# Binder recognition of a Pedobacter metal-dependent phosphohydrolase

The target is a metal-dependent phosphohydrolase from Pedobacter.

Target sequence: MRTKRQEKLLNFVTVQHGEQKRKYTGEPYTVHLVAVAECAEAHQLILGYEIGLCHDLFEDTACTDAELRTALQEYGYSPNEIDFILQGTWDLTDKFISADYPNFNRKQRKAMEVERLSKINRNSQSVKYCDLIDNTKSIVQHDKGFARVYLAEKANLLSVMNKGDEMLYKEALKNLADS

Starting minibinder: GETPDDKAHKLFRKLLVEVLLIRKALNNGEIPGVGEEEFKELSAIIEKIIAAILAAFNYYAALVDRPDDQDSSDDGYDPEEKARLRAMRRHGRR

Structure prediction before any mutation:
């Protein structure tokens, strides 16, 4: 199941996310992180469990690049593994946020994210498919008003994120169609 | 969905998914009888169809009046808290 170093990493991200809850269910945020990590591992994505656990660290917590690197080193990841996990985590972190781009509205910033995500590597796109699948289930079940907007955003992403794992891509498309 | 707009959105969603699957199959060489010339023409047509369906998505998404949620991306949390945490992280990177 989880390796020893993966267990240590899970504990690390759990601490970093602290009391963060899933918006719609009130469950600990780690439920989402583990769902993404397990999806990525089930499809044998390279370091996918680790990237899935970490993917919201820079989005949702105060965790720094250096802190994550130090933790991964302590848990036994090699320098190349650490670089790969960090790249995946950064790839899955929004770049065009309102704080840095105040002259752009949400729609414009989302379009810029769609273009950026179209260019990230195959492995990162594949983990993003897992993220989209898990978020879609939660949003459609609990927020019908927002679901239409979210599904349109997901459709825009899947129209351009076509480098990732083919089975996961098809699963994300089916998830989109059936939602 | 529950409304006529939700039903229309679902129909366009299903149509898009089928077109995206066709594009994937075309790019994978899985469609019989497609030579180089046919591939070029079909790819161009498929991209126009995708663009048209996405335009329909954007139309129906715009009909939902969503509060300005500047950096919300999923079912994570409060946008103000997210901005604060990112500011703390940037400060700590110095």
């Amino acid at each position: 199941m989880r390796t020893k170093r993966q267990e240590k990493l899970l504990n690390f991200v759990t601490v970093q996310h602290g009391e963060q809850k899933r918006k719609y269910t009130g469950e600990p945020y780690t439920v989402h992180l583990v769902a993404v990590a397990e999806c990525a591992e089930a499809h044998q994505l390279i370091l996918g469990y680790e990237i899935g656990l970490c993917h919201d660290l820079f989005e949702d917590t105060a965790c720094t690049d250096a802190e994550l690197r130090t933790a991964l080193q302590e848990y036994g990841y090699s320098p190349n593994e650490i670089d790969f996990i960090l790249q995946g985590t950064w790839d899955l972190t929004d770049k065009f946020i309102s704080a840095d781009y105040p002259n752009f509205n949400r729609k414009q910033r989302k379009a810029m994210e769609v273009e950026r995500l179209s260019k990230i590597n195959r492995n990162s796109q594949s983990v993003k498919y897992c993220d989209l699948i898990d978020n879609t289930k939660s949003i459609v079940q609990h927020d019908k008003g927002f679901a239409r907007v979210y599904l349109a955003e997901k459709a825009n992403l899947l129209s351009v994120m076509n480098k990732g794992d083919e089975m996961l891509y098809k699963e994300a498309l089916k998830n989109l169609a059936d939602s | 969905g529950e409304t006529p707009d939700d039903k229309a959105h679902k129909l366009f969603r299903k149509l898009l998914v089928e077109v995206l699957l066709i594009r994937k199959a075309l790019n994978n060489g899985e469609i019989p009888g497609v030579g180089e010339e046919e591939f070029k023409e079909l790819s161009a047509i498929i991209e126009k169809i995708i663009a048209a369906i996405l335009a329909a998505f954007n139309y129906y998404a715009a009909l939902v009046d969503r509060p300005d949620d500047q950096d919300s991306s999923d079912d994570g949390y409060d946008p103000e808290e997210k901005a604060r945490l990112r500011a703390m992280r940037r400060h700590g990177r110095r």

All structures and outcomes here are computed predictions rather than measurements, and real binding may differ.

## The outer helices and the long loop

The Leu21Ile and Arg89Thr form of the binder is predicted to grip the target about as tightly as the start, which remains the working design. In helix 1, Leu21 rests against target Lys170 and Leu173, whereas isoleucine only grazes Leu173. In helix 3, Thr89 keeps arginine's hydrogen bond to the target Thr61 backbone but loses the one to Phe58, and its packing shifts to Thr61 and Ala62.

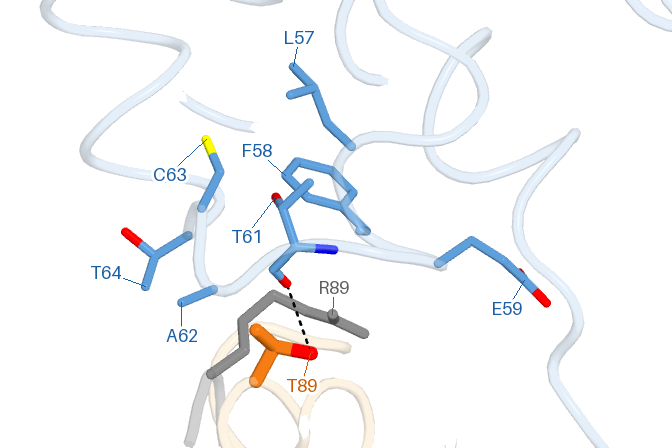
Arg89Thr beside target Phe58, Thr61 and Ala62, with the old side chain gray, the new one orange and target residues blue. Only one of the repeated predictions is pictured each time, with dashes for its possible hydrogen bonds; the discussion ignores those that don't recur across predictions.

If the binder takes on Tyr77Val, its predicted engagement with the target is enhanced, and the edit joins the working design. In the long loop between helices 2 and 3, tyrosine lies against target Gln20, while valine touches both Gln20 and Asp60. Nearby, binder Asp74 takes over from Asp75 a salt bridge to target Arg22. The smaller side chain may let the loop settle more favorably.

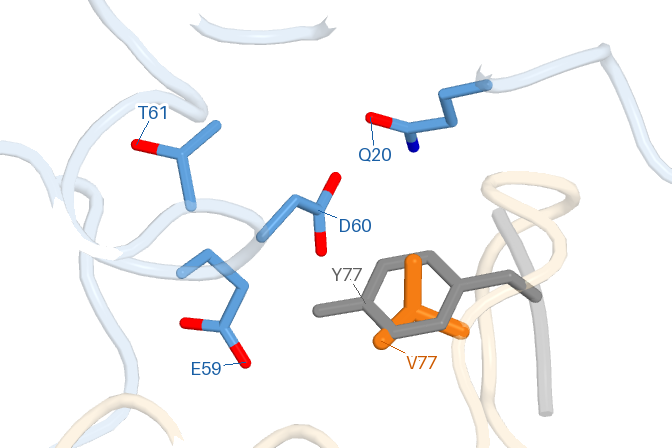
Tyr77Val beside target Gln20 and Asp60.

The Leu16Gln variant is predicted to be a weaker binder than the working design and is set aside. Either side chain reaches from helix 1 to target Ala155, but with glutamine, binder Leu54, Tyr60 and Ala61 in helix 2 lose contacts. A polar amide probably suits this nonpolar patch poorly and unsettles the neighboring helix.

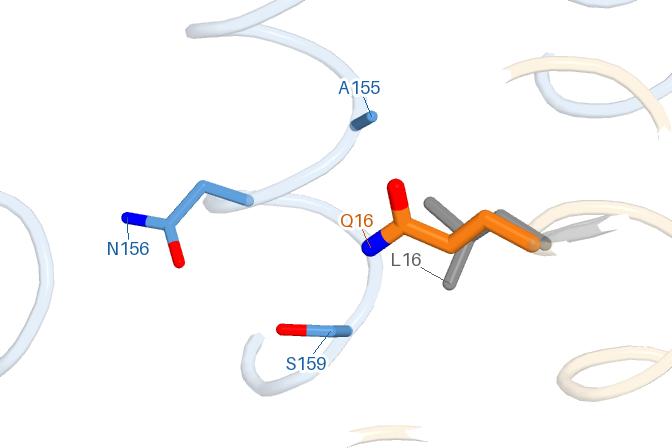
Leu16Gln beside target Ala155, Asn156 and Ser159.

The computed effect of Arg66Val with Asp75Ser on binding is an improvement, and both loop edits are carried forward. Arg66 sits near the similarly positive target Arg106; valine packs against that residue and retains contact with Phe146 and Val149. Asp75 lies near the similarly negative target Asp60; serine removes that pairing and still touches target Tyr29. Relief of charge repulsion is a plausible reason, although this step cannot apportion credit between the edits.

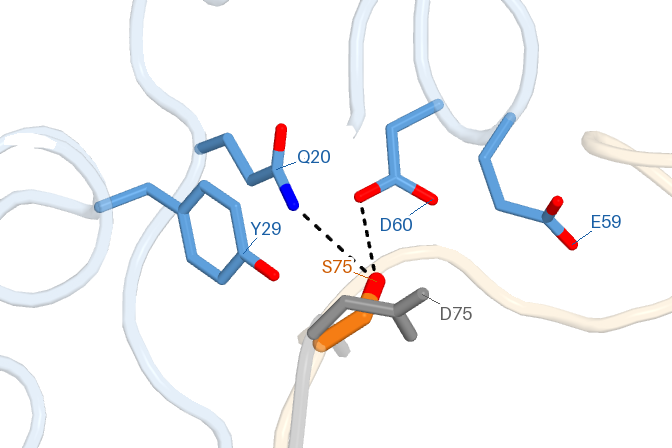
Asp75Ser beside target Gln20, Tyr29 and Asp60.

## In and around the long loop

The Asp71Phe form is expected to hold the target about as tightly as the working design and is not kept. The loop aspartate only brushes target Arg106 and Phe146, while phenylalanine settles against Ile97. This added nonpolar contact brings no evident benefit.

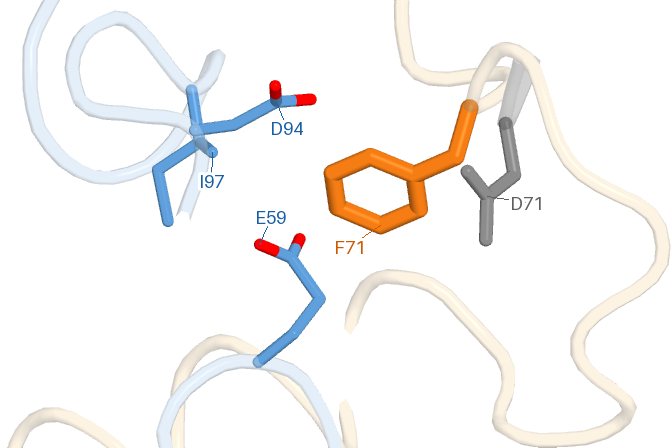
Asp71Phe beside target Glu59, Asp94 and Ile97.

With Leu63Lys, modelled engagement is preserved, and the working design stays as it is. Both side chains, at the end of helix 2, make only glancing contact with target Arg148. The position seems peripheral enough to tolerate a positive charge.

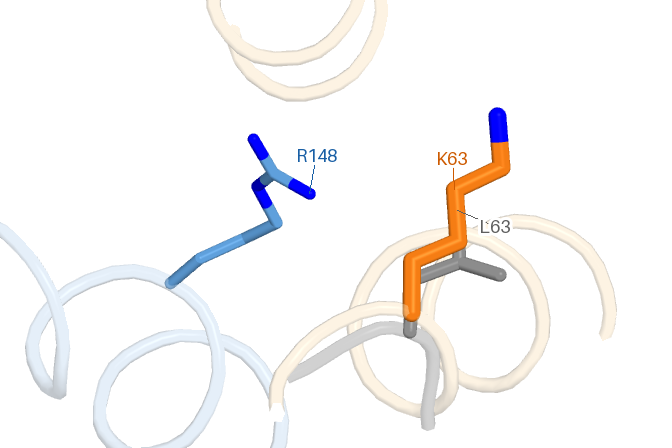
Leu63Lys beside target Arg148.

The Asp68Ile variant is a weaker binder in the prediction, so aspartate stays. This loop residue forms a salt bridge with target Arg109, along with backbone-mediated hydrogen bonds to Arg106 and Arg109. Isoleucine finds no lasting contact, and binder Ser72 also loses its hydrogen bonds to target Arg106 and Lys110. Asp68 appears to anchor the loop on this basic patch.

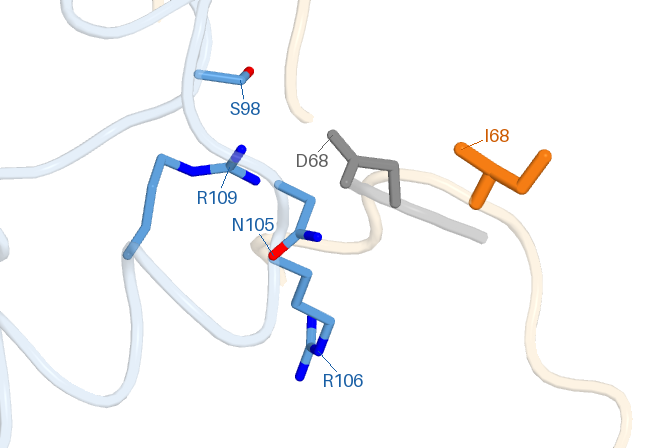
Asp68Ile beside target Arg106 and Arg109.

The predicted effect of Arg86Tyr on binding is neutral, and the edit is not adopted. From helix 3, both residues hydrogen-bond to the target Asp94 backbone and lean on Ile97. The ring adds packing against Glu59 and Asp94, but seems mainly to fill the same role.

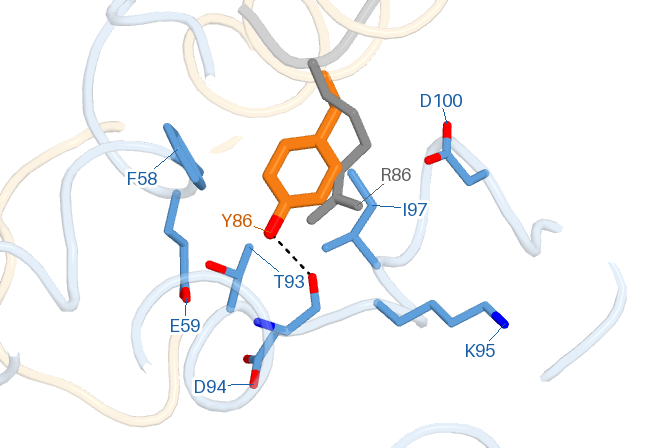
Arg86Tyr beside target Glu59, Asp94 and Ile97.

The Gln70Tyr form is modelled to grip about as tightly as the working design, which retains glutamine. The loop backbone here still bonds to target Arg106, and contact with Phe146 persists. Tyrosine adds hydrogen bonds to target Lys23 and Asp143, perhaps only replacing bonds those groups would make with water.

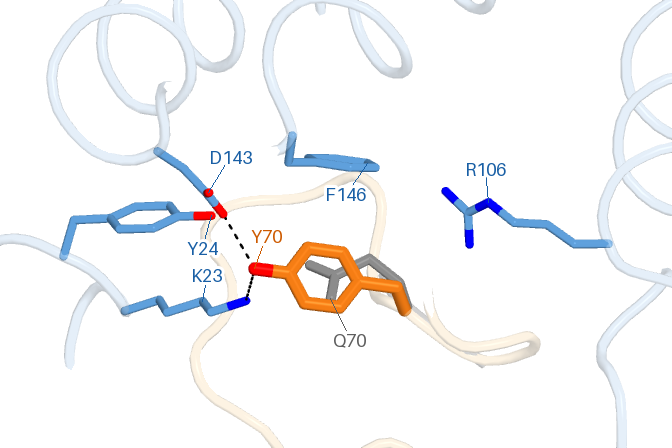
Gln70Tyr beside target Lys23, Arg106, Asp143 and Phe146.

## The helical faces and adjoining loop positions

If the binder takes on Lys10Tyr and Leu20Ala, its engagement is expected to be impaired, and neither helix 1 edit is kept. Position 10 only skims the target with either residue. Leu20 spans target Ser159 and Leu173, whereas alanine reaches only Leu173, and binder Val17 loses contact with target Leu176. Lost nonpolar bulk could explain the result, but the edits are not tested separately.

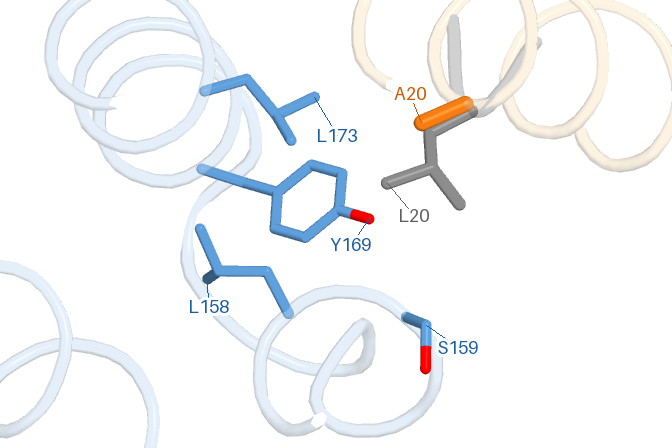
Leu20Ala beside target Ser159 and Leu173.

The Lys24Glu variant is much like the working design in predicted binding, and lysine stays. In helix 1, Lys24 lies along target Glu166 and Tyr169; glutamate keeps the Tyr169 contact and hydrogen-bonds to Asn162. The tolerated reversal suggests that charge matters little here.

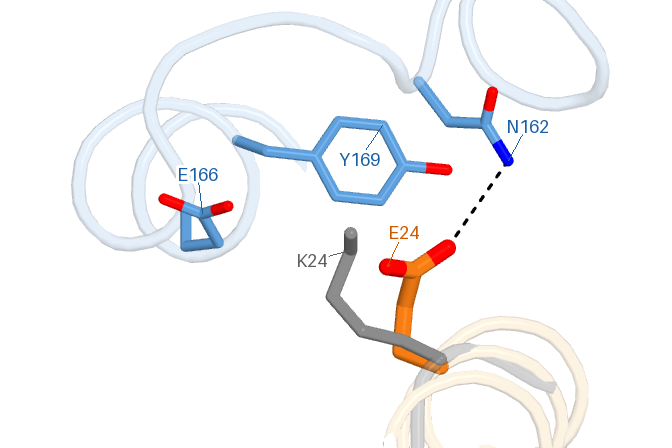
Lys24Glu beside target Asn162, Glu166 and Tyr169.

The modelled effect of Asn58Leu on binding is neutral, leaving the working design unchanged. This helix 2 edit exchanges a hydrogen bond to target Asn156 for nonpolar contact with Ala152, apparently an even trade.

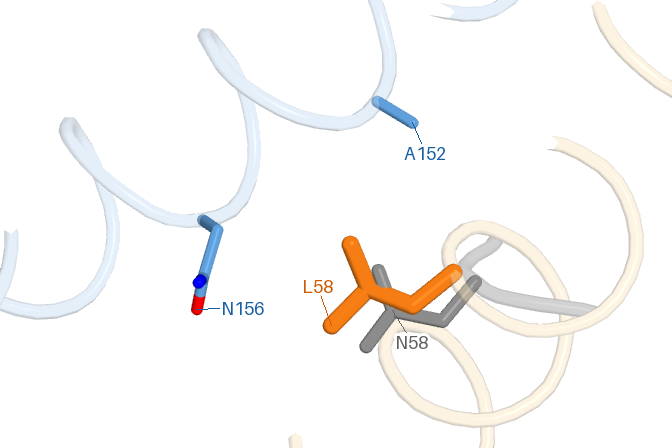
Asn58Leu beside target Ala152 and Asn156.

The Arg89Ile form is predicted to hold on about as firmly as the working design and is not retained. Arginine's hydrogen bonds to the backbone of target Phe58, Thr61 and Cys63 disappear, while isoleucine nestles against Phe58 and Ala62. As the earlier step with threonine suggests, this helix 3 site does not seem to require arginine.

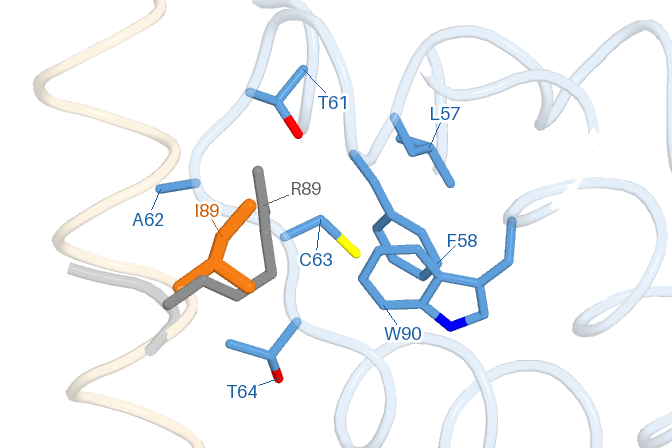
Arg89Ile beside target Phe58, Thr61, Ala62 and Cys63.

With Pro67Glu and Val77Tyr, predicted engagement is impaired, and both loop edits are dropped. Position 67 scarcely meets target Arg106 in either form, though losing proline may loosen the loop. The restored Tyr77 touches target Gln20 and Asp60, as valine does, and adds a hydrogen bond to the His17 backbone. The result agrees with the earlier preference for valine, but these contacts do not explain it, and either edit may contribute.

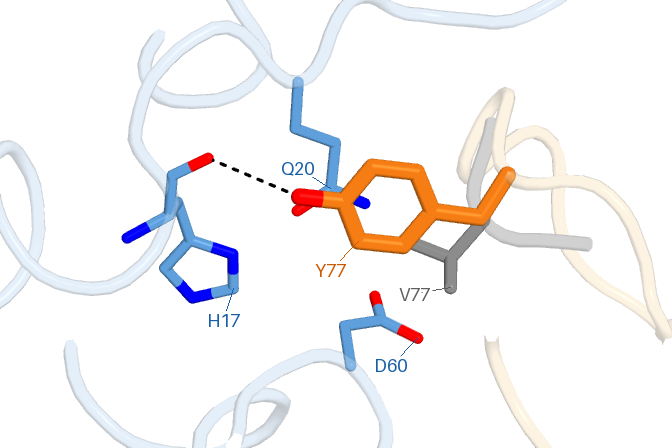
Val77Tyr beside target His17, Gln20 and Asp60.

The Lys14Val variant is computed to bind much as the working design does, and lysine remains. The shorter side chain in helix 1 nearly loses touch with target Ala177, which suggests that this contact contributes little.

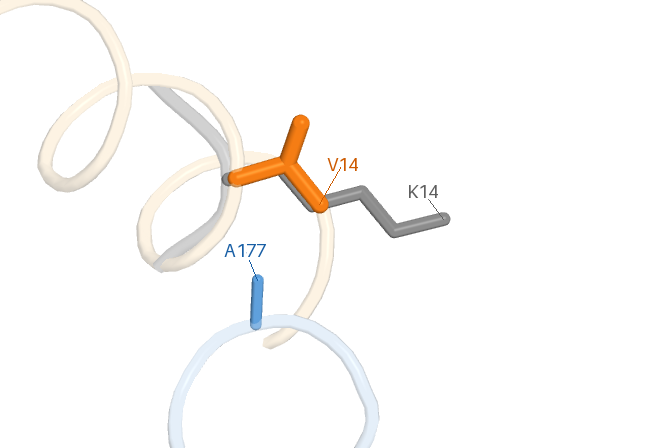
Lys14Val beside target Ala177.

The predicted effect of Phe57Ile on binding is an improvement, and the edit enters the working design. In helix 2, phenylalanine rests on target Ala155, while isoleucine covers both Ala152 and Ala155. Binder Lys10 and Lys14 also gain a hydrogen bond and a salt bridge, respectively, with target Asp178. A smaller, branched side chain may fit the alanine surface better and let helix 1 seat more closely.

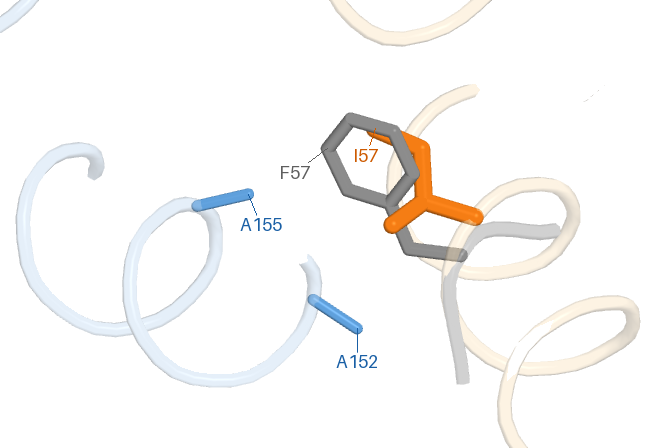
Phe57Ile beside target Ala152 and Ala155.

## The whole interface

The best design carries Phe57Ile, Arg66Val, Asp75Ser and Tyr77Val. It is predicted to bind far better than the start, and its interface is modelled with confidence.

Final sequence: GETPDDKAHKLFRKLLVEVLLIRKALNNGEIPGVGEEEFKELSAIIEKIIAAILAAINYYAALVDVPDDQDSSDSGVDPEEKARLRAMRRHGRR

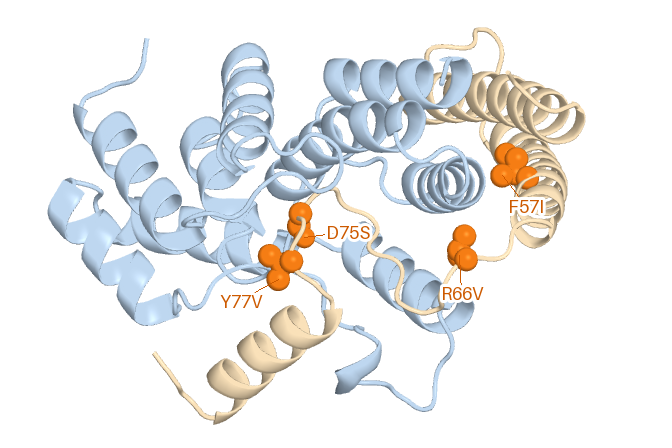
The final complex, with the target pale blue, the binder pale orange and side chains that differ from the start as orange spheres.

The predictions favor a nonpolar helical face against target Ala152, Ala155, Leu173 and Leu176. Binder Leu16 and Ile57 have the most direct support, with Val17, Leu20 and Leu54 completing the surface. In the binder's loop, they favor aspartate at position 68 facing target Arg106 and Arg109, a compact valine at 77 and, judged as a pair, small uncharged residues at 66 and 75. Binder Ser72 and Asp74 supply further polar contacts, though neither is varied.

The predictions argue against a polar residue at binder position 16, a hydrophobic replacement for Asp68, and aromatic bulk at 57 or 77. Less certainly, they disfavor trimming Leu20 and placing like charges at 66 and 75 beside target Arg106 and Asp60. Binder positions 14, 24, 58, 63, 70, 71, 86 and 89 tolerate the replacements tried, but new contacts there bring no clear gain in predicted binding.